# Mutating a minibinder against Proline-rich protein 6

The target is Proline-rich protein 6: MSTMSKLVEKKGSCHCGRVRFTVDLPTEVTVVDCNCSICQRKGGPHLIVSQSRFRLDPESDQFLTKYQFGTKTAQHFFCNVCGVHPFSIPRSNPDGWDLHVGCLEDVGDIQITVEPFDGQNWEQQRSLAHLSSES

The starting binder is: DYYYQFKLLNELREKGHPRADALKDRFYAAYYKIAAADVEYGAQNPDQYDSVDFSEIDALMAEIRALAEEVLQ

All structures and binding outcomes here are computed predictions, and none has been measured.

## A37L

Binder A37, in the second helix, only grazes target T71. What happens when it grows into a leucine?

The variant ranks better and becomes the parent, the design on which further mutations are made. L37 still only grazes T71, while binder A35 gains contact with target T73 and binder D38 loses its packing against target R91. The contacts offer no clear explanation.

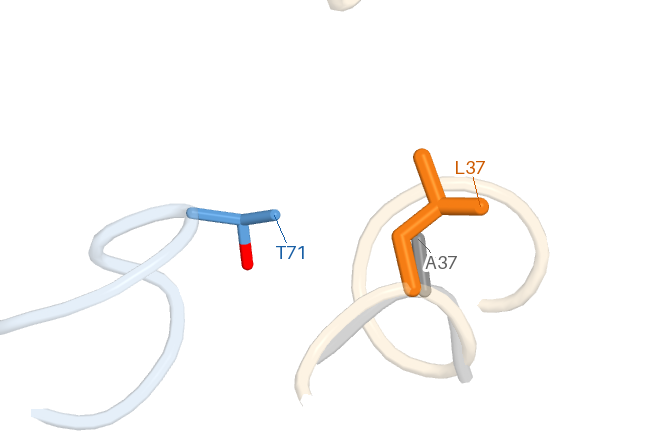
A37L beside target T71, with the old side chain in gray, the new one in orange and the target in blue. Dashes in these pictures mark polar contacts in a single prediction; the text follows the consensus of the predictions, so the two can differ.

## Y3F + Y31D + I34A + A35Q

Binder Y3 sits among target Q51, I89, D95 and W97. Binder Y31 meets target T73, R91 and P94, I34 meets target T71, and A35 fits against target T73, R91 and W122. Can all four change together?

Predicted binding is greatly reduced, and the binder cannot be placed reliably. Removing hydrophobic surface while crowding position 35 may be responsible, but no single mutation can be blamed.

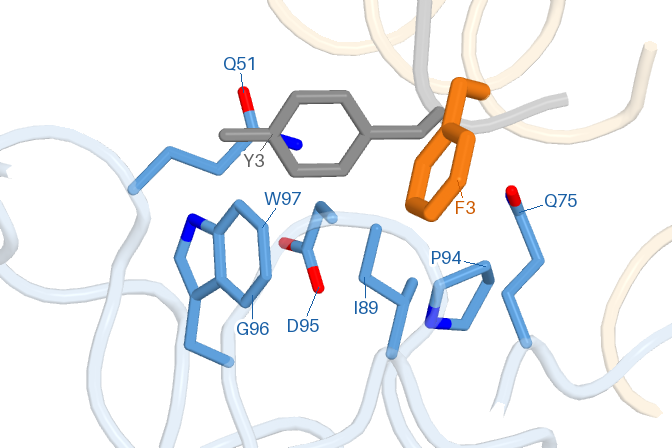
Y3F among target residues including Q51, I89, D95 and W97.

## D1R

The binder's first residue, D1, brushes target Q75. Does reversing its charge matter?

The variant comes out behind in the prediction. R1 finds no lasting partner, and binder Y3 loses contact with target D95. Aspartate often stabilizes the start of a helix, so arginine may unsettle the segment that presents Y3.

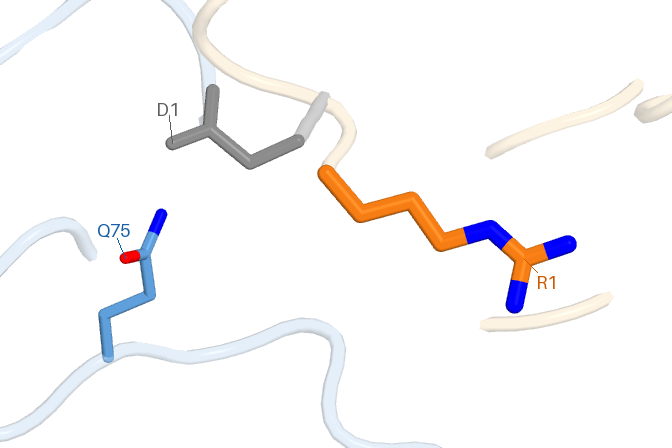
D1R near target Q75.

## Y41L

Binder Y41 lies in the loop after the second helix, against target S37. Can leucine stand in for its ring?

The mutation is expected to reduce affinity sharply. L41 hardly reaches S37, which suggests that this position benefits from the length or flat surface of tyrosine.

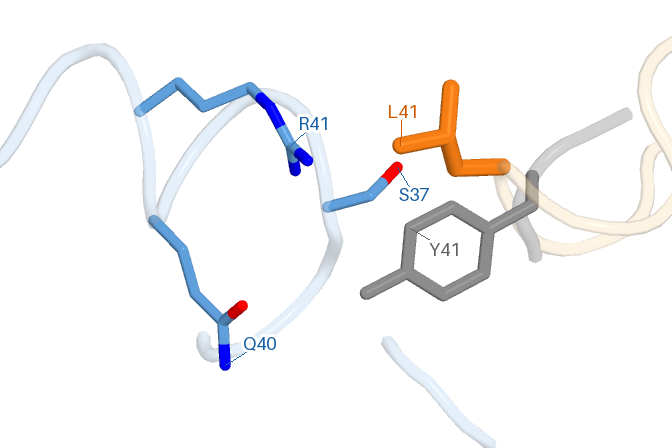
Y41L with target S37, Q40 and R41.

## Y3T + F6W + Y32K + L37A

Binder Y3 and F6 cover the target patch around P94, D95 and W97. Binder Y32 lies against target W122 and hydrogen-bonds to the target backbone at S92, while binder L37 skims target T71. What if all three aromatics change and position 37 returns to alanine?

This variant ranks far worse, with no dependable binding geometry. Losing two tyrosine rings is a plausible cause, though the bulkier tryptophan and the reversal of A37L may contribute.

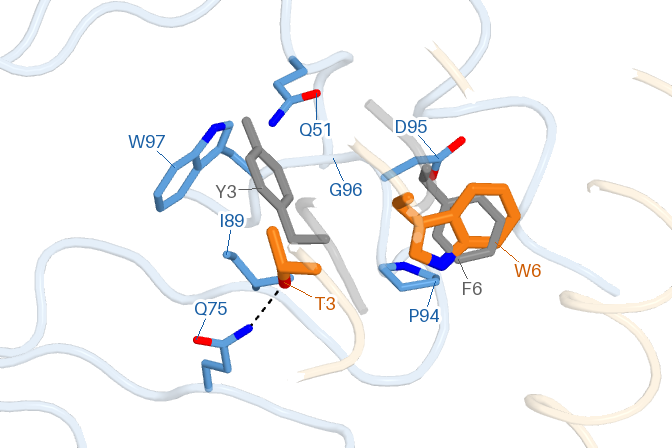
Y3T + F6W with target residues including Q51, P94, D95 and W97.

## D38L + Y41T

Binder D38 hydrogen-bonds to target T71 and T73, and binder Y41 rests on target S37. How do leucine and threonine fare in their places?

They come out far behind in the prediction, and the complex is too uncertain to read contacts from. A leucine side chain cannot replace aspartate's hydrogen bonds, but changing Y41 alone is already costly with leucine, so either mutation could be responsible.

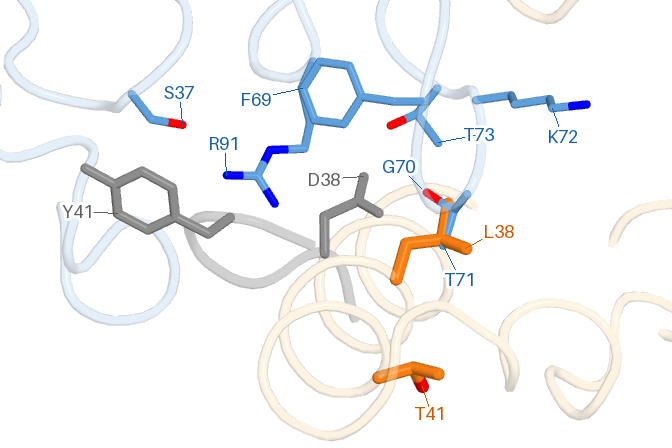
D38L + Y41T laid onto the parent's pose, with target residues including S37, T71, T73 and R91.

## A35V

Binder A35 nestles against target T73, R91 and W122, and its backbone hydrogen-bonds to R91. What does a slightly larger side chain do here?

Predicted binding is strongly reduced. V35 touches the same three residues but loses the hydrogen bond. Binder Y3 also parts from target D95, and binder D38 from target G70. The branched side chain probably keeps the helix from seating closely.

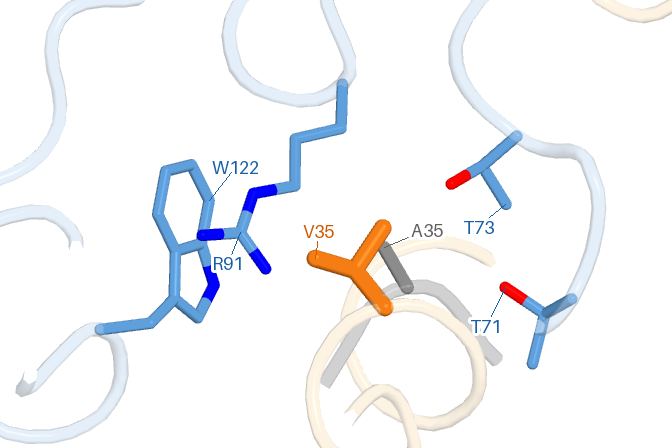
A35V among target T71, T73, R91 and W122.

## I34S

Binder I34 leans on target T71. Could a small, polar serine serve beside that threonine?

The variant ranks much worse, and no reliable bound arrangement emerges. As the only mutation, I34S suggests that nonpolar bulk matters here, either to cover T71 or to support the binder's own fold.

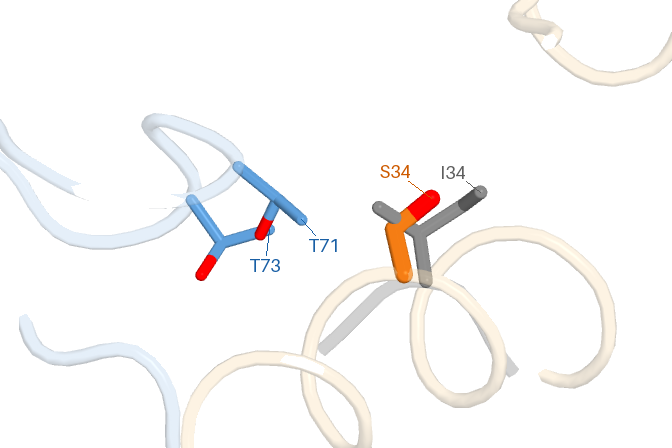
I34S beside target T71 and T73.

## Y3F + Y31W + E40N + Y49F

Binder Y3 hydrogen-bonds to target W97, Y31 lies against target T73 and P94, and Y49 covers target G70 and T71. Binder E40 hydrogen-bonds to target S37 and touches target C36 and Q120. What follows from three aromatic swaps and a shorter, neutral residue at 40?

Predicted binding is essentially unchanged, so the parent stays. The new rings keep their predecessors' packing, although F3 lacks the bond to W97 and N40 leaves the interface. New links appear, including a salt bridge from binder K24 to target D95. These swaps seem tolerable, though gains could be masking losses.

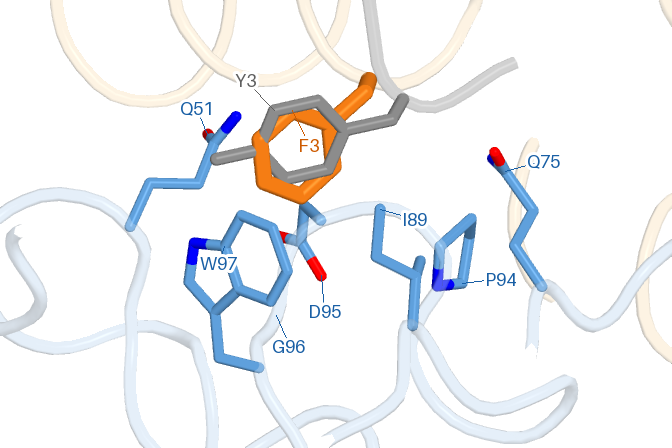
Y3F with target residues including Q51, I89, G96 and W97.

## E40N + A43P

Binder E40 bonds to target S37, and binder A43, in the following loop, touches target F69. How does E40N do alongside a proline at 43?

The pair is expected to reduce affinity considerably. N40 only skims target Q120, P43 meets target R41 instead of F69, and binder Y41 loses S37. Since E40N is tolerated in the previous combination, a loop distorted by proline is the likelier cause, though this is not isolated.

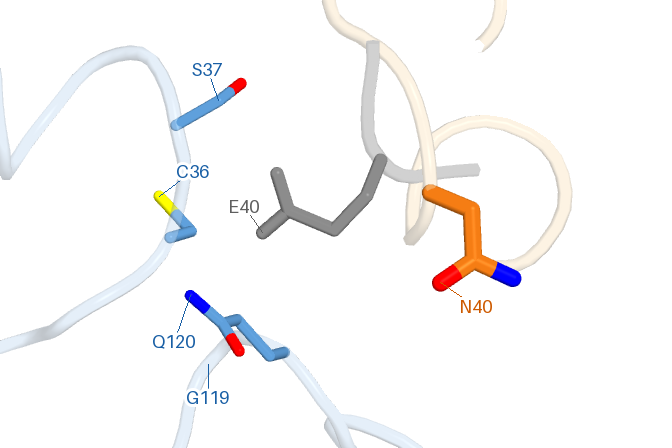
E40N with target C36, S37, G119 and Q120.

## F54I

Binder F54 is a loop residue in glancing contact with target T71. Is isoleucine an equivalent?

It ranks worse. I54 makes no sustained target contact, and binder Y3 loses target D95, even as binder D38 gains a salt bridge to target R91. An aromatic ring may help hold this loop near the target.

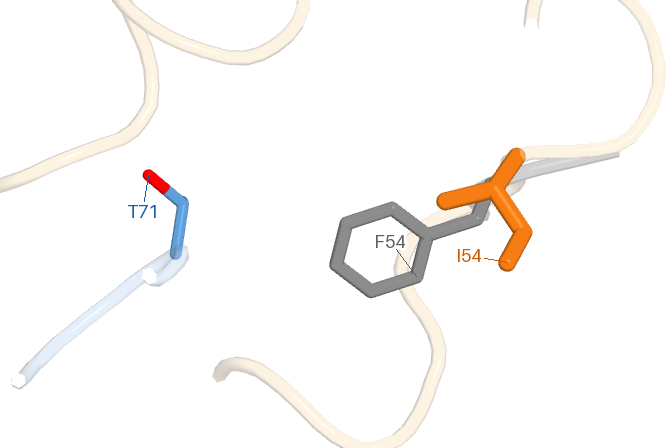
F54I near target T71.

## A35D + D38Q

Binder A35 sits against target T73, R91 and W122, while binder D38 bonds to target T71 and T73. What if the negative charge moves from 38 to 35?

The variant falls far behind in the prediction. D35 forms a salt bridge with R91 but loses T73 and W122, Q38 touches T71 without hydrogen bonding, and the binder shifts. The new charge pairing apparently cannot make up for the original close fit.

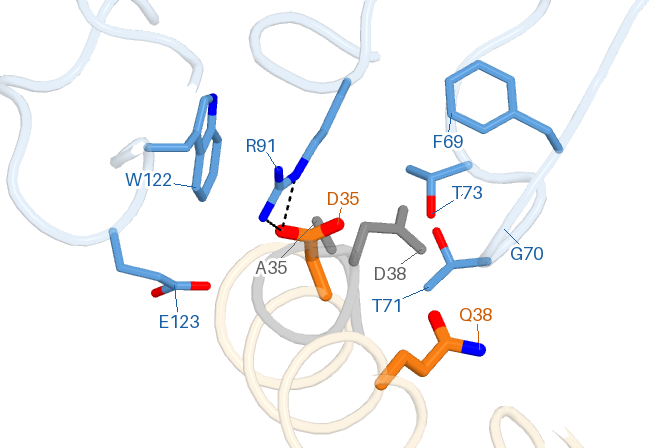
A35D + D38Q with target residues including T71, T73, R91 and W122.

## Y31I + V39A

Binder Y31 contacts target T73 and P94 and bonds to the target backbone at R91. Binder V39 has no consistent target partner. What comes of shrinking both?

Predicted binding is improved, and this variant becomes the parent. I31 keeps only P94, but binder Y28 now meets target P94 and D95, and binder K24 forms a salt bridge with D95. Binder D38 and E40 each give up some hydrogen bonding. The smaller residues may let the helix settle toward P94 and D95, though their effects cannot be separated.

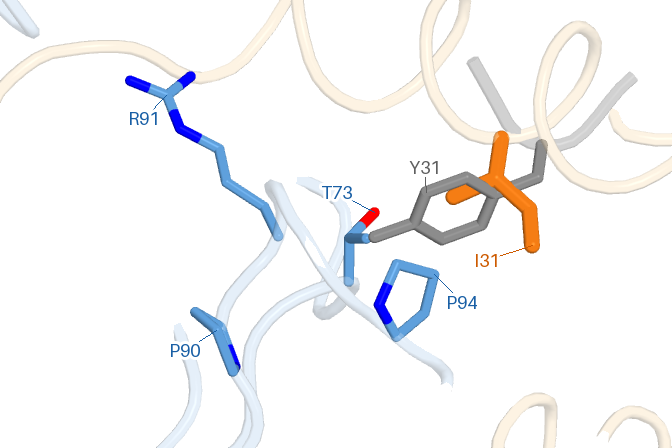
Y31I with target T73, P90, R91 and P94.

## D1N + I31V + I34R + A36L

Binder D1 lightly touches target Q75, I31 meets target P94, I34 meets target T71, and A36 faces target W122 and E123. How does the design respond to changing all four?

It ranks far worse. V31 and L36 keep the same partners and R34 adds a hydrogen bond to the T71 backbone, while N1 disengages and binder Y3 loses target D95. These modest contact changes do not explain so large a drop.

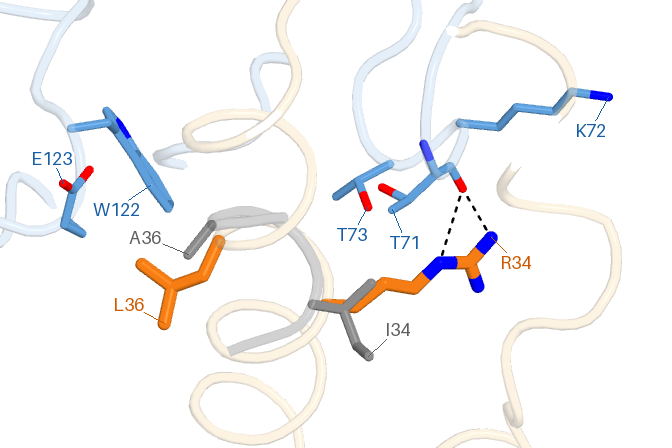
A36L + I34R with target T71, K72, T73, W122 and E123.

## A22E + E40N + G42D + F54Y

Binder A22 and G42 have no regular target contacts, while E40 now only brushes target Q120 and F54 grazes target T71. Do mutations at these fringe positions register?

Together they are expected to enhance affinity, and all four pass into the new parent. Y54 hydrogen-bonds to the T71 backbone, while E22, N40 and D42 make no lasting contacts. Binder N10 also gains a bond to target Q51. The added tyrosine hydroxyl is an appealing explanation, but it is not tested alone.

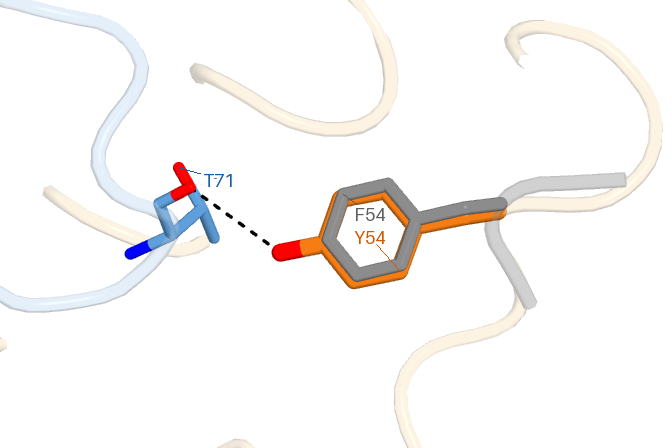
F54Y beside target T71.

## D38E + Y49L

Binder D38 and Y49 both lie against target G70 and T71, with D38 hydrogen-bonding to T71. What do a longer acid and a leucine make of this target loop?

The variant comes out behind in the prediction. E38 bonds along the target backbone from T71 to A74, but L49 keeps only G70, and binder Y54 loses its bond to T71. The extra hydrogen bonds may not compensate for disturbing the tyrosines' hold on the loop.

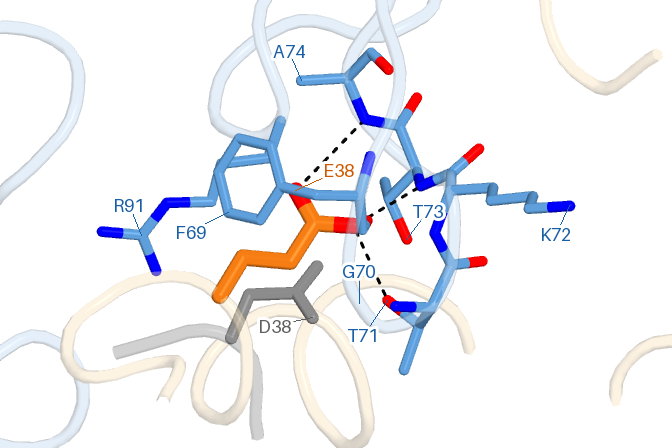
D38E with target F69 through A74 and R91.

## D38L + Y41N

In this parent, binder D38 bonds to target T71, and binder Y41 rests on target F69 and G70. How do leucine and asparagine compare?

Predicted binding is heavily reduced. L38 touches target F69, G70 and R91 without hydrogen bonds, and N41 merely skims target S37. As with D38L + Y41T, losing both a polar anchor and a ring is the probable cause.

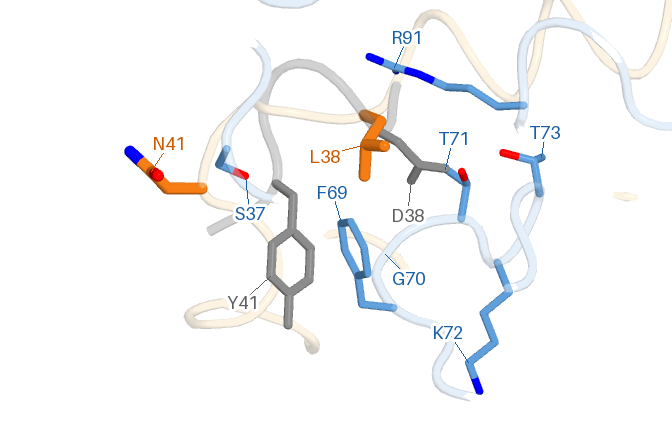
D38L + Y41N with target residues including S37, F69, G70, T71 and R91.

## L37E + Y41I

Binder L37 now sits against target T71, and binder Y41 spans target F69 and G70. What happens with glutamate at 37 and isoleucine at 41?

The pair ranks worse. E37 still meets T71, but I41 reaches only F69. Binder Y54 loses its T71 bond, and binder D38 parts from target R91. The result fits a preference for tyrosine at 41, although the new charge may also matter.

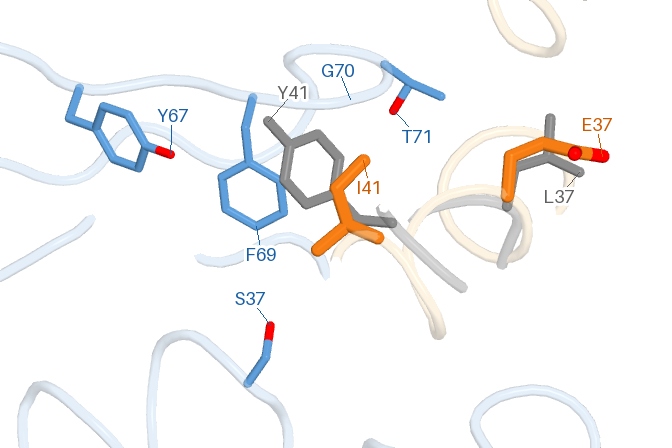
Y41I + L37E with target S37, Y67, F69, G70 and T71.

## Y2K

Binder Y2, at the start of the first helix, lies against target T73. Can a flexible, charged lysine take its place?

The mutation is expected to reduce affinity by a wide margin. K2 only grazes target D61, and binder Y3 leaves target Q51 and I89 for target L56 and F77. The Y2 ring probably helps keep the first helix in register.

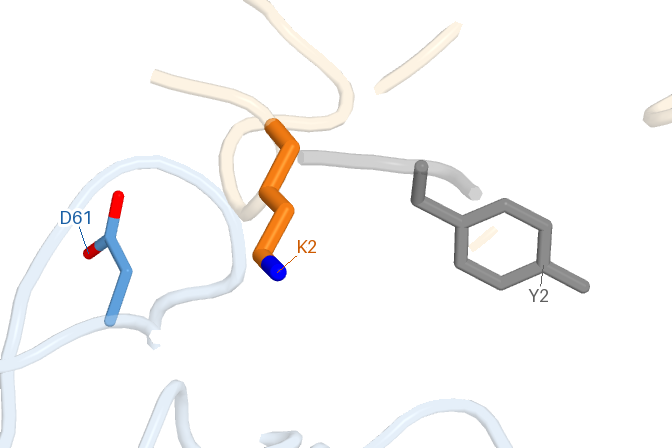
Y2K near target D61, with the parent binder laid onto the new pose.

## The resulting design

The best design carries A22E + Y31I + A37L + V39A + E40N + G42D + F54Y. It ranks far better than the starting binder, and its interface is predicted with confidence.

Its sequence is: DYYYQFKLLNELREKGHPRADELKDRFYAAIYKIAALDANYDAQNPDQYDSVDYSEIDALMAEIRALAEEVLQ

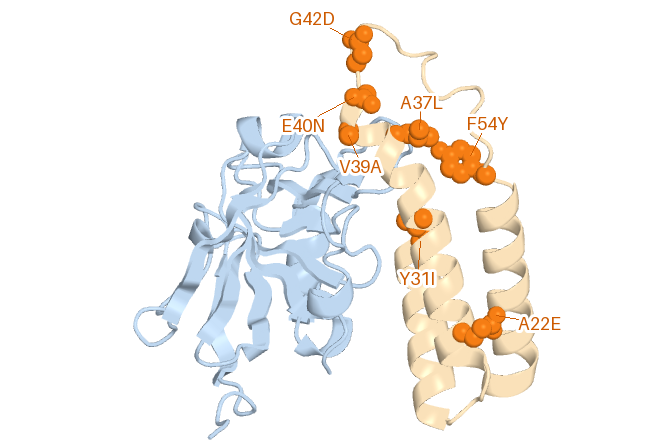
The final complex, with the target in pale blue, the binder in pale orange and the side chains that differ from the start as orange spheres.

## What this target wants from a binder

On the binder's first helix, the predictions favor aromatic rings: Y2 against target T73, and Y3 among target Q51, I89, D95 and W97. Phenylalanine at 3 is tolerated in one combination. Target P94 and D95 are further covered by binder F6, Y28 and I31, with binder K24 supplying a positive charge for D95.

Along the second helix, they favor a tiny alanine at 35 beside target R91, and hydrophobic side chains at 34 and 37 beside target T71. The best design also keeps Y32 against target W122.

For the target loop from F69 to T73, the favored arrangement is a hydrogen-bonding aspartate at binder position 38, accompanied by tyrosines at 41, 49 and 54. The evidence for D38, Y49 and the Y54 hydroxyl comes from combined mutations, so it is less direct.

The predictions argue most clearly against lysine at 2, serine at 34, valine at 35 and losing the ring at 41, and less strongly against arginine at 1 and isoleucine at 54. They also favor preserving the existing fit over simply adding polar contacts, since several variants gain a salt bridge or hydrogen bond and still rank worse.